# A Minibinder on the Helical Surface of an Acinetobacter HPt Protein

The binder covered a largely helical surface of an HPt domain-containing protein from the Acinetobacter calcoaceticus/baumannii complex, where exposed hydrophobic side chains lay among charged and polar ones.

Target sequence: MYKDFIINQIESSIKNMEDALSLDSKFNQQRQLNETMHYAKGLVTGLGLANVIDLNEYKMYIEDISDQHSALLEKIASNVLGKV

Starting binder, 94 residues: SEARRERIRLRERSVRFRIFSLAIDAQAAAKEADPELRRELLAEIARLVARAREDLEELGEDEEYGGSPEFDQLARRFDALQRLVDEAVDRANQ

The predicted pose of the binder on its target:
């Protein structure tokens, strides 16, 4: 119940990284993506330090954030690099 | 060996990040209207690409990872970045 609210906040922060793609330039998309990634990592790290989530949860969310960042950054870069 | 695989995974992520980030930066720099600033930005990006290539090559020296399909794909993406930057530098110098 209280834990469910926290999990929803973490998952929202990860999903909100997608909002970067709505910006009008790839440079701004990259900047916003990086900023929202750092926000999400900061949230997860703070919750880990406060013992709201355990070490396994911390590691899982950090990996999820990193994977989402890589996937979205690749999407931003796809037209720049071409198909490879 | 588990620590080595973790180092490889982190290095791969770092190189992949730099490939995509430098490609976006090169595209933006190529649009700079001031020709001297444009050349300077692209020259800096080219230096950063050269540094990232060193990291890619070091990553490829790992016997397990360097022979993998994952490394082959990373190297192909790096080659695309290199071509993009070389072309942008060439155009900026004309």
């Amino acid at each position: 119940m209280y834990k469910d609210f926290i999990i929803n906040q973490i998952e929202s922060s990860i999903k909100n990284m997608e909002d970067a793609l709505s910006l009008d330039s790839k440079f701004n998309q990259q900047r916003q993506l990086n900023e929202t990634m750092h926000y999400a990592k900061g949230l997860v790290t703070g919750l880990g330090l406060a013992n709201v989530i355990d070490l396994n949860e911390y590691k899982m969310y950090i990996e999820d954030i990193s994977d989402q960042h890589s996937a979205l950054l690749e999407k931003i870069a796809s037209n720049v690099l071409g198909k490879v | 060996s588990e620590a080595r695989r973790e180092r490889i995974r982190l290095r791969e992520r770092s190189v992949r990040f730099r490939i995509f980030s430098l490609a976006i930066d090169a595209q933006a720099a190529a649009k700079e209207a001031d020709p001297e600033l444009r050349r300077e930005l692209l020259a800096e990006i080219a230096r950063l690409v050269a540094r990232a290539r060193e990291d890619l090559e070091e990553l490829g020296e790992d016997e397990e990872y360097g022979g993998s399909p994952e490394f082959d794909q990373l190297a192909r993406r790096f080659d695309a970045l290199q071509r993009l930057v070389d072309e942008a530098v060439d155009r900026a110098n004309q």

The binder's first helix ran from the target's acidic E63 and D67 past its nonpolar L73, A77 and L81, also reaching target K26 and Q30. Its fourth helix met target E74 and V84. All structures and binding effects here, however plausible, were computed rather than measured. Each mutant was built on the current lead, initially the starting binder, and compared with it.

## 1. R9H + R76F

Binder R9 formed a salt bridge with target E63, while binder R76 only grazed target V84. The change was predicted to hurt binding severely, and no reliable pose emerged. Histidine, shorter than arginine and mostly uncharged, probably could not sustain the bridge, although R76F may also have contributed.

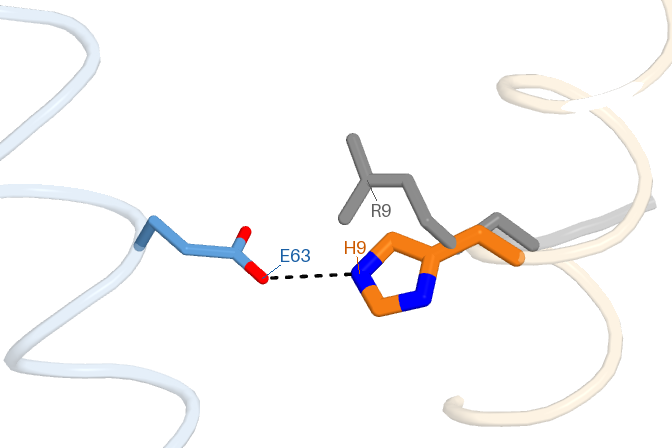
R9H beside target E63, with the old side chain gray, the new one orange and target residues blue. The close-ups each come from a single predicted structure, whose polar contacts are dashed; the discussion ignores those that don't recur across predictions.

## 2. R13H + F17H

Binder R13 paired with target E63 and D67 and lay against S66; binder F17 rested on target H69 and L73. In the prediction, this form performed far worse than the current lead. Its placement was uncertain, but the histidines plausibly weakened both charge pairing and nonpolar packing.

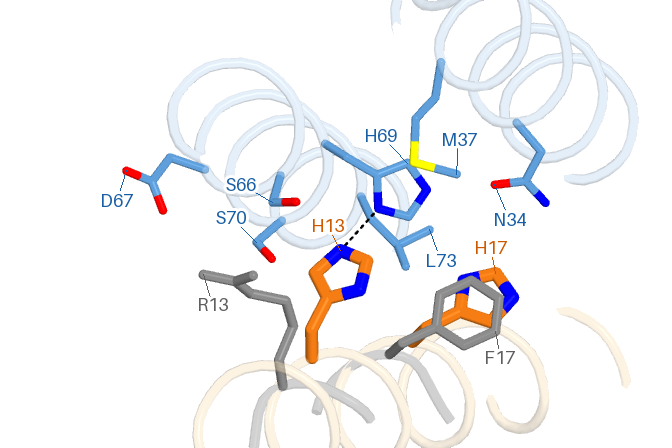
R13H + F17H near target D67, H69 and L73.

## 3. A23L + R77K + R83E

Binder A23 touched target L81, binder R77 bridged to target E74 and leaned on V84, and binder R83 had no steady partner. Modelling indicated that the mutations greatly hurt binding, leaving no dependable pose. Leucine may have crowded a close contact, or lysine may have lacked arginine's reach.

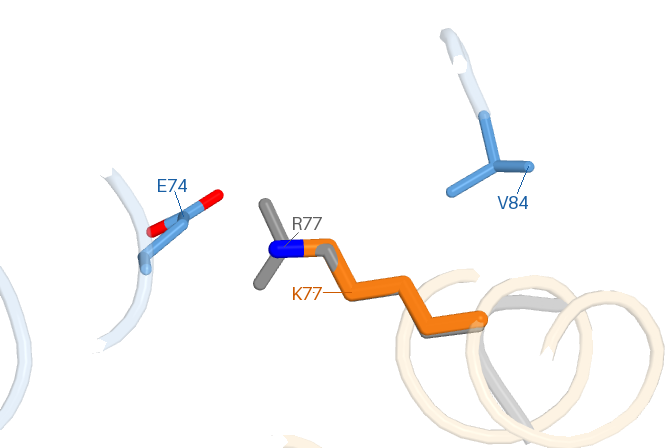
R77K with target E74 and V84, overlaid on the earlier design's pose.

## 4. F17M + Q27E

Binder F17 lay on target H69 and L73, and binder Q27 on target V80. The computed verdict was a large gain, making this mutant the current lead.

Flexible M17 kept the old contacts and added target S70. E27 still touched target V80, but now also packed against target K26 and formed a salt bridge with it. Supplying a countercharge for that lysine likely helped, though neither mutation was tested alone.

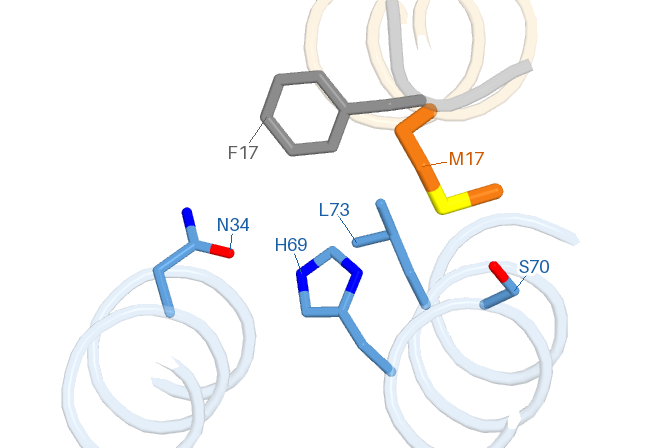
F17M among target N34, H69, S70 and L73.

## 5. F20K + E27I + L81V

Binder F20 covered target L73, E74, A77 and L81, while binder E27 engaged target K26 and V80. The binder's own L81 just brushed target L81. The change was expected to hurt binding greatly, and gave no trustworthy pose. Placing a charge on a mostly hydrophobic patch while removing the acid opposite K26 could explain the loss.

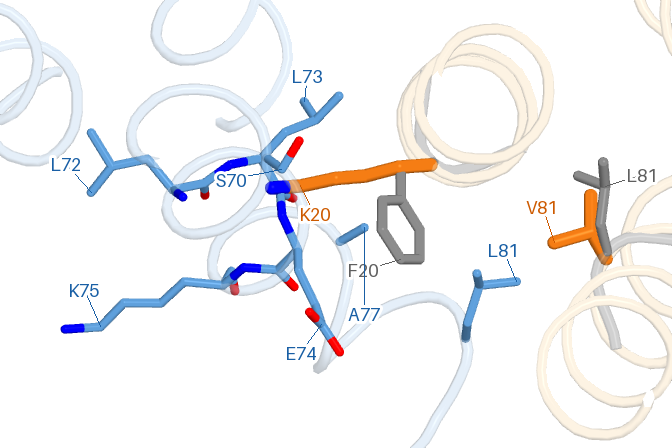
F20K + L81V near target L73, A77 and L81, overlaid on the earlier design's pose.

## 6. R9L + M17I + I24Y

Binder R9 paired with target E63, binder M17 touched target H69, S70 and L73, and binder I24 nestled among target K26, Q30, I76 and A77. This form fared far worse than the current lead in the model, with no convincing placement. Leucine cannot form a salt bridge, and tyrosine may have been too bulky for the isoleucine's niche.

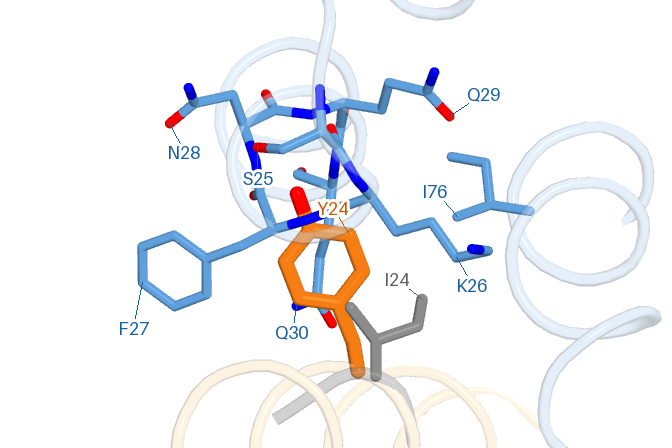
I24Y near target K26, Q30 and I76, overlaid on the earlier design's pose.

## 7. R4Q + M17N + R91E

Binder M17 lay against target H69, S70 and L73; binder R4 and R91 made no lasting target contact. When evaluated, the mutations were predicted to help binding, and all were carried forward.

N17 hydrogen-bonded to target S70 while staying against L73, suggesting that a compact amide suited this boundary between polar and nonpolar surface. Binder Q4 and E91 remained out of contact, but they made the binder more negative, so their contribution could not be excluded.

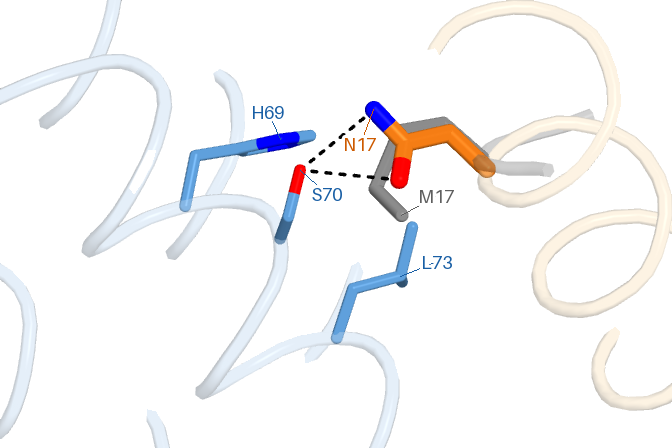
M17N beside target H69, S70 and L73.

## 8. R16N + N17S

Binder R16 skimmed target S70, while binder N17 hydrogen-bonded to it and touched target L73. The modelled result was a large loss.

N16 found no steady partner, and S17 only grazed target H69, S70 and L73. Binder R13 gained contact with target S66, but binder R77 stopped packing against target V84. Serine was probably too short to replace the amide.

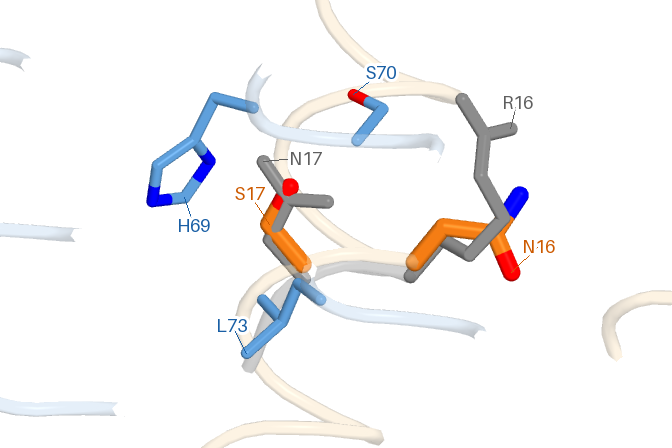
R16N + N17S near target H69, S70 and L73.

## 9. A23F + D25K

Binder A23 sat against target L81, and binder D25 hydrogen-bonded to target Q30. The change was computed to hurt binding badly, and no reliable complex formed. Phenylalanine may have overfilled the alanine's space, while lysine reversed a charge and replaced a hydrogen-bond acceptor with a donor.

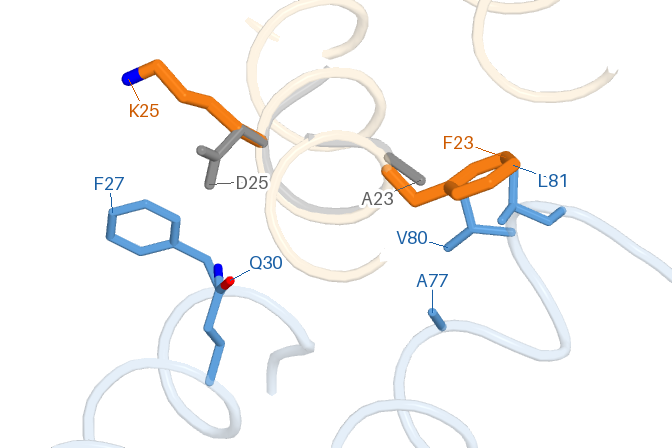
A23F + D25K near target Q30 and L81, overlaid on the earlier design's pose.

## 10. I19L + A23D

Binder I19 lightly touched target L81, on which binder A23 rested. Against the target, this form was predicted to perform far worse than the current lead. The pose was unresolved, but pressing a carboxylate against leucine would likely cost water contacts without offering a polar partner.

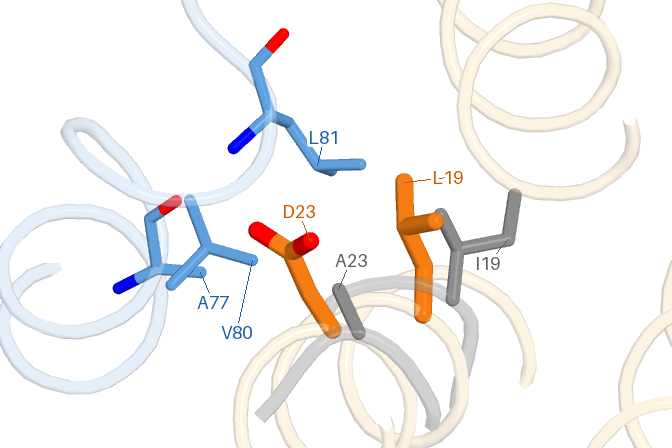
I19L + A23D near target A77, V80 and L81, overlaid on the earlier design's pose.

## 11. E12D + R51E

Neither binder E12 nor binder R51, in the second helix, held a steady target contact. On evaluation, the pair neither helped nor hurt predicted binding, and was not retained. Both replacements also stayed clear of the target, which probably explained why even a charge reversal mattered little.

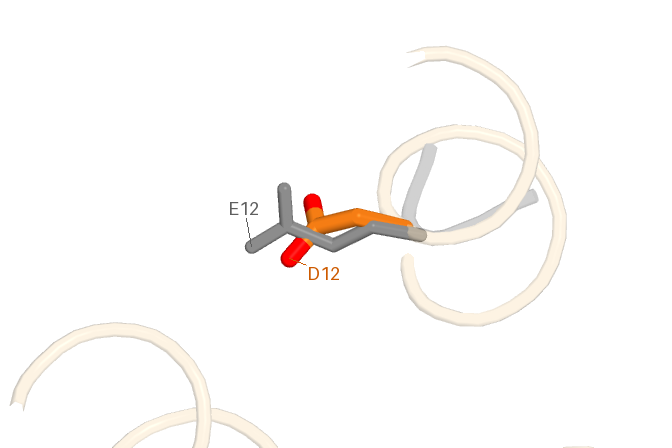
E12D, with no target residue close enough to be drawn.

## 12. Q73R + A75V

In the fourth helix, binder Q73 glanced off target V84, and binder A75 had no regular target partner. The computed verdict was a gain, and this mutant became the current lead.

R73 packed against target V84 and hydrogen-bonded to its backbone, and binder R77 gained a bond to that backbone too. Arginine's long arm and hydrogen-bond donors apparently suited this loop residue. Binder V75 made no steady target contact, though an indirect effect remained possible.

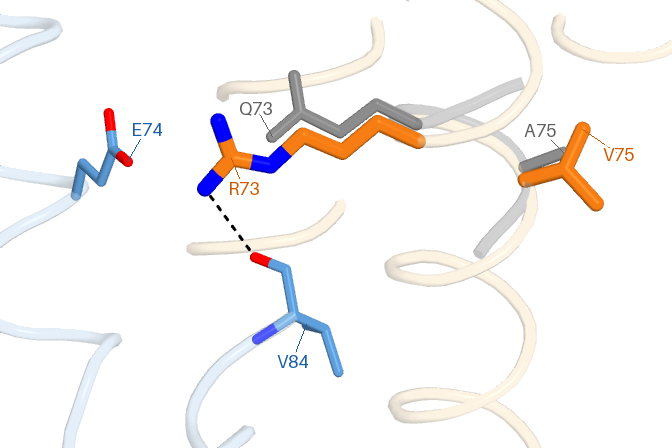
Q73R + A75V near target E74 and V84.

## 13. N17Q + A23P + L81M

Binder N17 engaged target S70 and L73, binder A23 packed against target L81, and binder L81 brushed that same leucine. The change was predicted to hurt binding severely.

Q17 hydrogen-bonded to target H69 instead of S70, while P23 and M81 made only glancing contacts. Despite some new contacts elsewhere, binder S21 lost its bond to target Q30, and binder E27 its bridge to target K26. Proline may have distorted the helix carrying them.

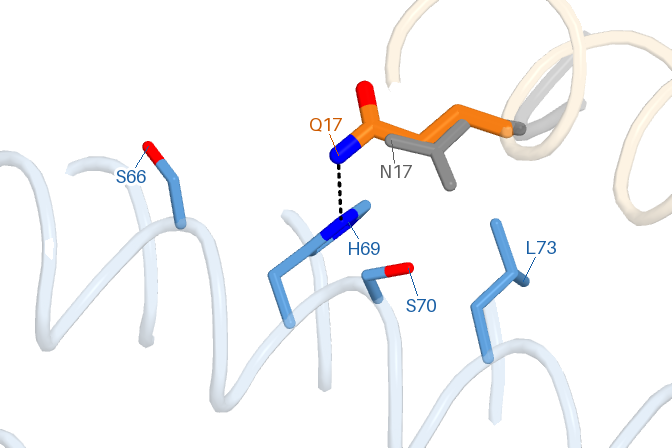
N17Q among target S66, H69, S70 and L73.

## 14. F20P + S21N + D86E

Binder F20 spanned target L73, E74, A77 and L81, binder S21 hydrogen-bonded to target Q30, and binder D86 lacked a steady partner. This form performed far below the current lead in the prediction.

P20 retained only target L73. N21 bonded to target Q30 and touched L73, but both fourth-helix hydrogen bonds to target V84 vanished. Losing the aromatic ring and straining the helix probably outweighed the new contacts.

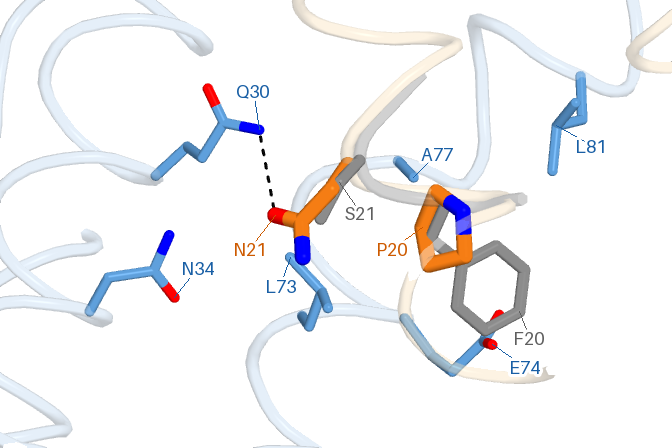
F20P + S21N near target Q30, L73, A77 and L81.

## 15. A23S + E27K + L81V

Binder A23 and, faintly, binder L81 touched target L81; binder E27 paired with target K26 and lay on V80. Evaluation predicted that the mutations greatly hurt binding, with no credible pose. Repulsion between the new lysine and target K26 was a likely cause, though not an isolated one.

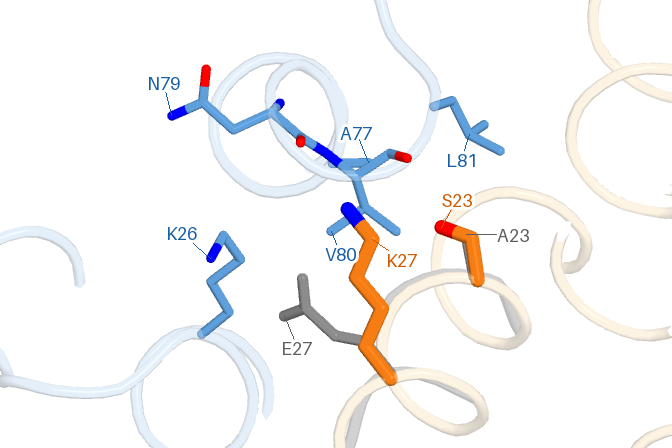
A23S + E27K near target K26, V80 and L81, overlaid on the earlier design's pose.

## 16. S21Y + D25S

Binder S21 and D25 both hydrogen-bonded to target Q30. The modelled verdict was a loss. Y21 merely packed against the glutamine, and S25 made no lasting contact. Ring packing seemingly could not replace hydrogen bonds to this amide.

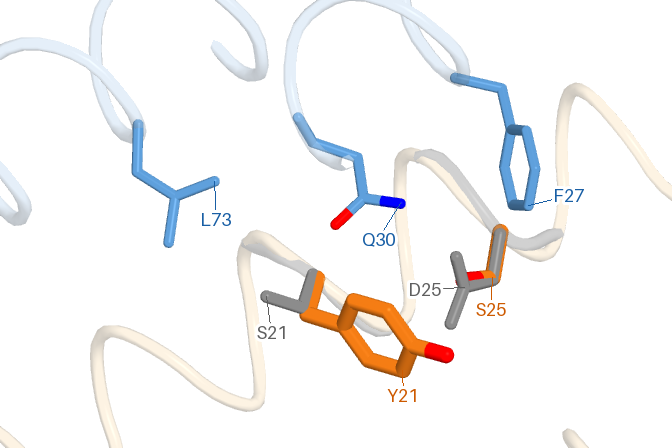
S21Y + D25S near target F27, Q30 and L73.

## 17. D25Q + L84F

Binder D25 bonded to target Q30, and binder L84 grazed target V80. The change was expected to hurt binding greatly.

Q25 lost the bond, while F84 packed against target V80. Among other shifts, binder F20 left target A77, binder A28 left target F27, and binder R73 lost its bond to target V84. The larger ring may have nudged the helices out of position.

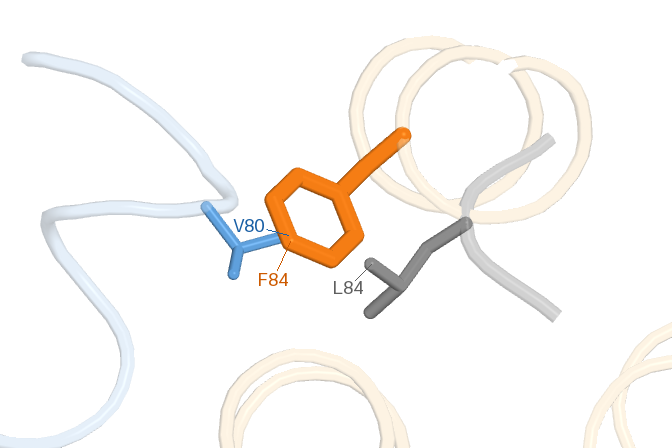
L84F beside target V80.

## 18. V15L + E27N

Binder V15 had no steady target contact, whereas binder E27 bridged to target K26 and touched V80. This form did far worse than the current lead in the model, yielding no dependable pose. Short, neutral asparagine could not supply the salt bridge, a plausible cause, although V15L was not tested separately.

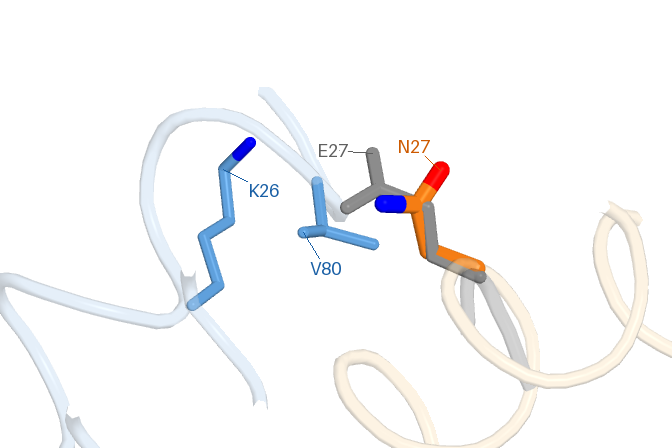
E27N near target K26 and V80, overlaid on the earlier design's pose.

## What the target wanted from a binder

The best design was mutant 12, carrying R4Q + F17N + Q27E + Q73R + A75V + R91E. It was predicted to bind far better than the starting binder, with a confidently modelled interface.

Final sequence: SEAQRERIRLRERSVRNRIFSLAIDAEAAAKEADPELRRELLAEIARLVARAREDLEELGEDEEYGGSPEFDRLVRRFDALQRLVDEAVDEANQ

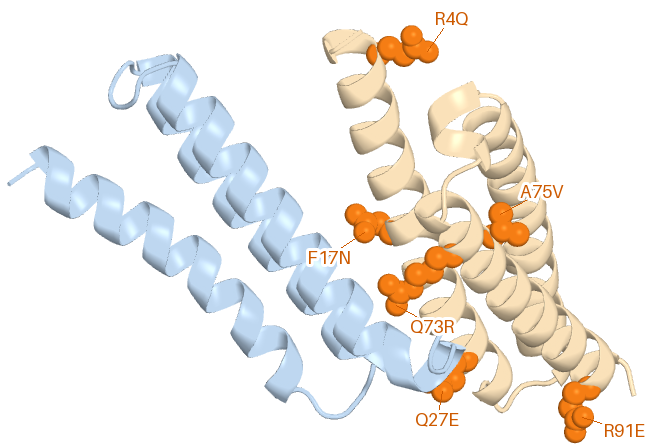
The final complex, with the target pale blue, the binder pale orange and side chains that differ from the start as orange spheres.

Because mutations always came in groups, preferences at single positions were inferences. The predictions favored a nonpolar center on the binder's first helix: aromatic F20 over target L73, A77 and L81, small A23 against target L81, and aliphatic I24 beside target I76 and A77.

Around that center they favored matched polar partners. Binder R9 and R13 faced the target's acidic E63 and D67 patch, binder N17 bonded to target S70, binder S21 and D25 held target Q30, and binder E27 paired with target K26. On the fourth helix, arginines at 73 and 77 reached the backbone of target V84, with R77 also bridging to target E74.

The predictions disfavored mutants that put charge or extra bulk in the nonpolar center, placed proline in the first helix, removed the acid opposite target K26, or gave up the hydrogen bonds to target Q30.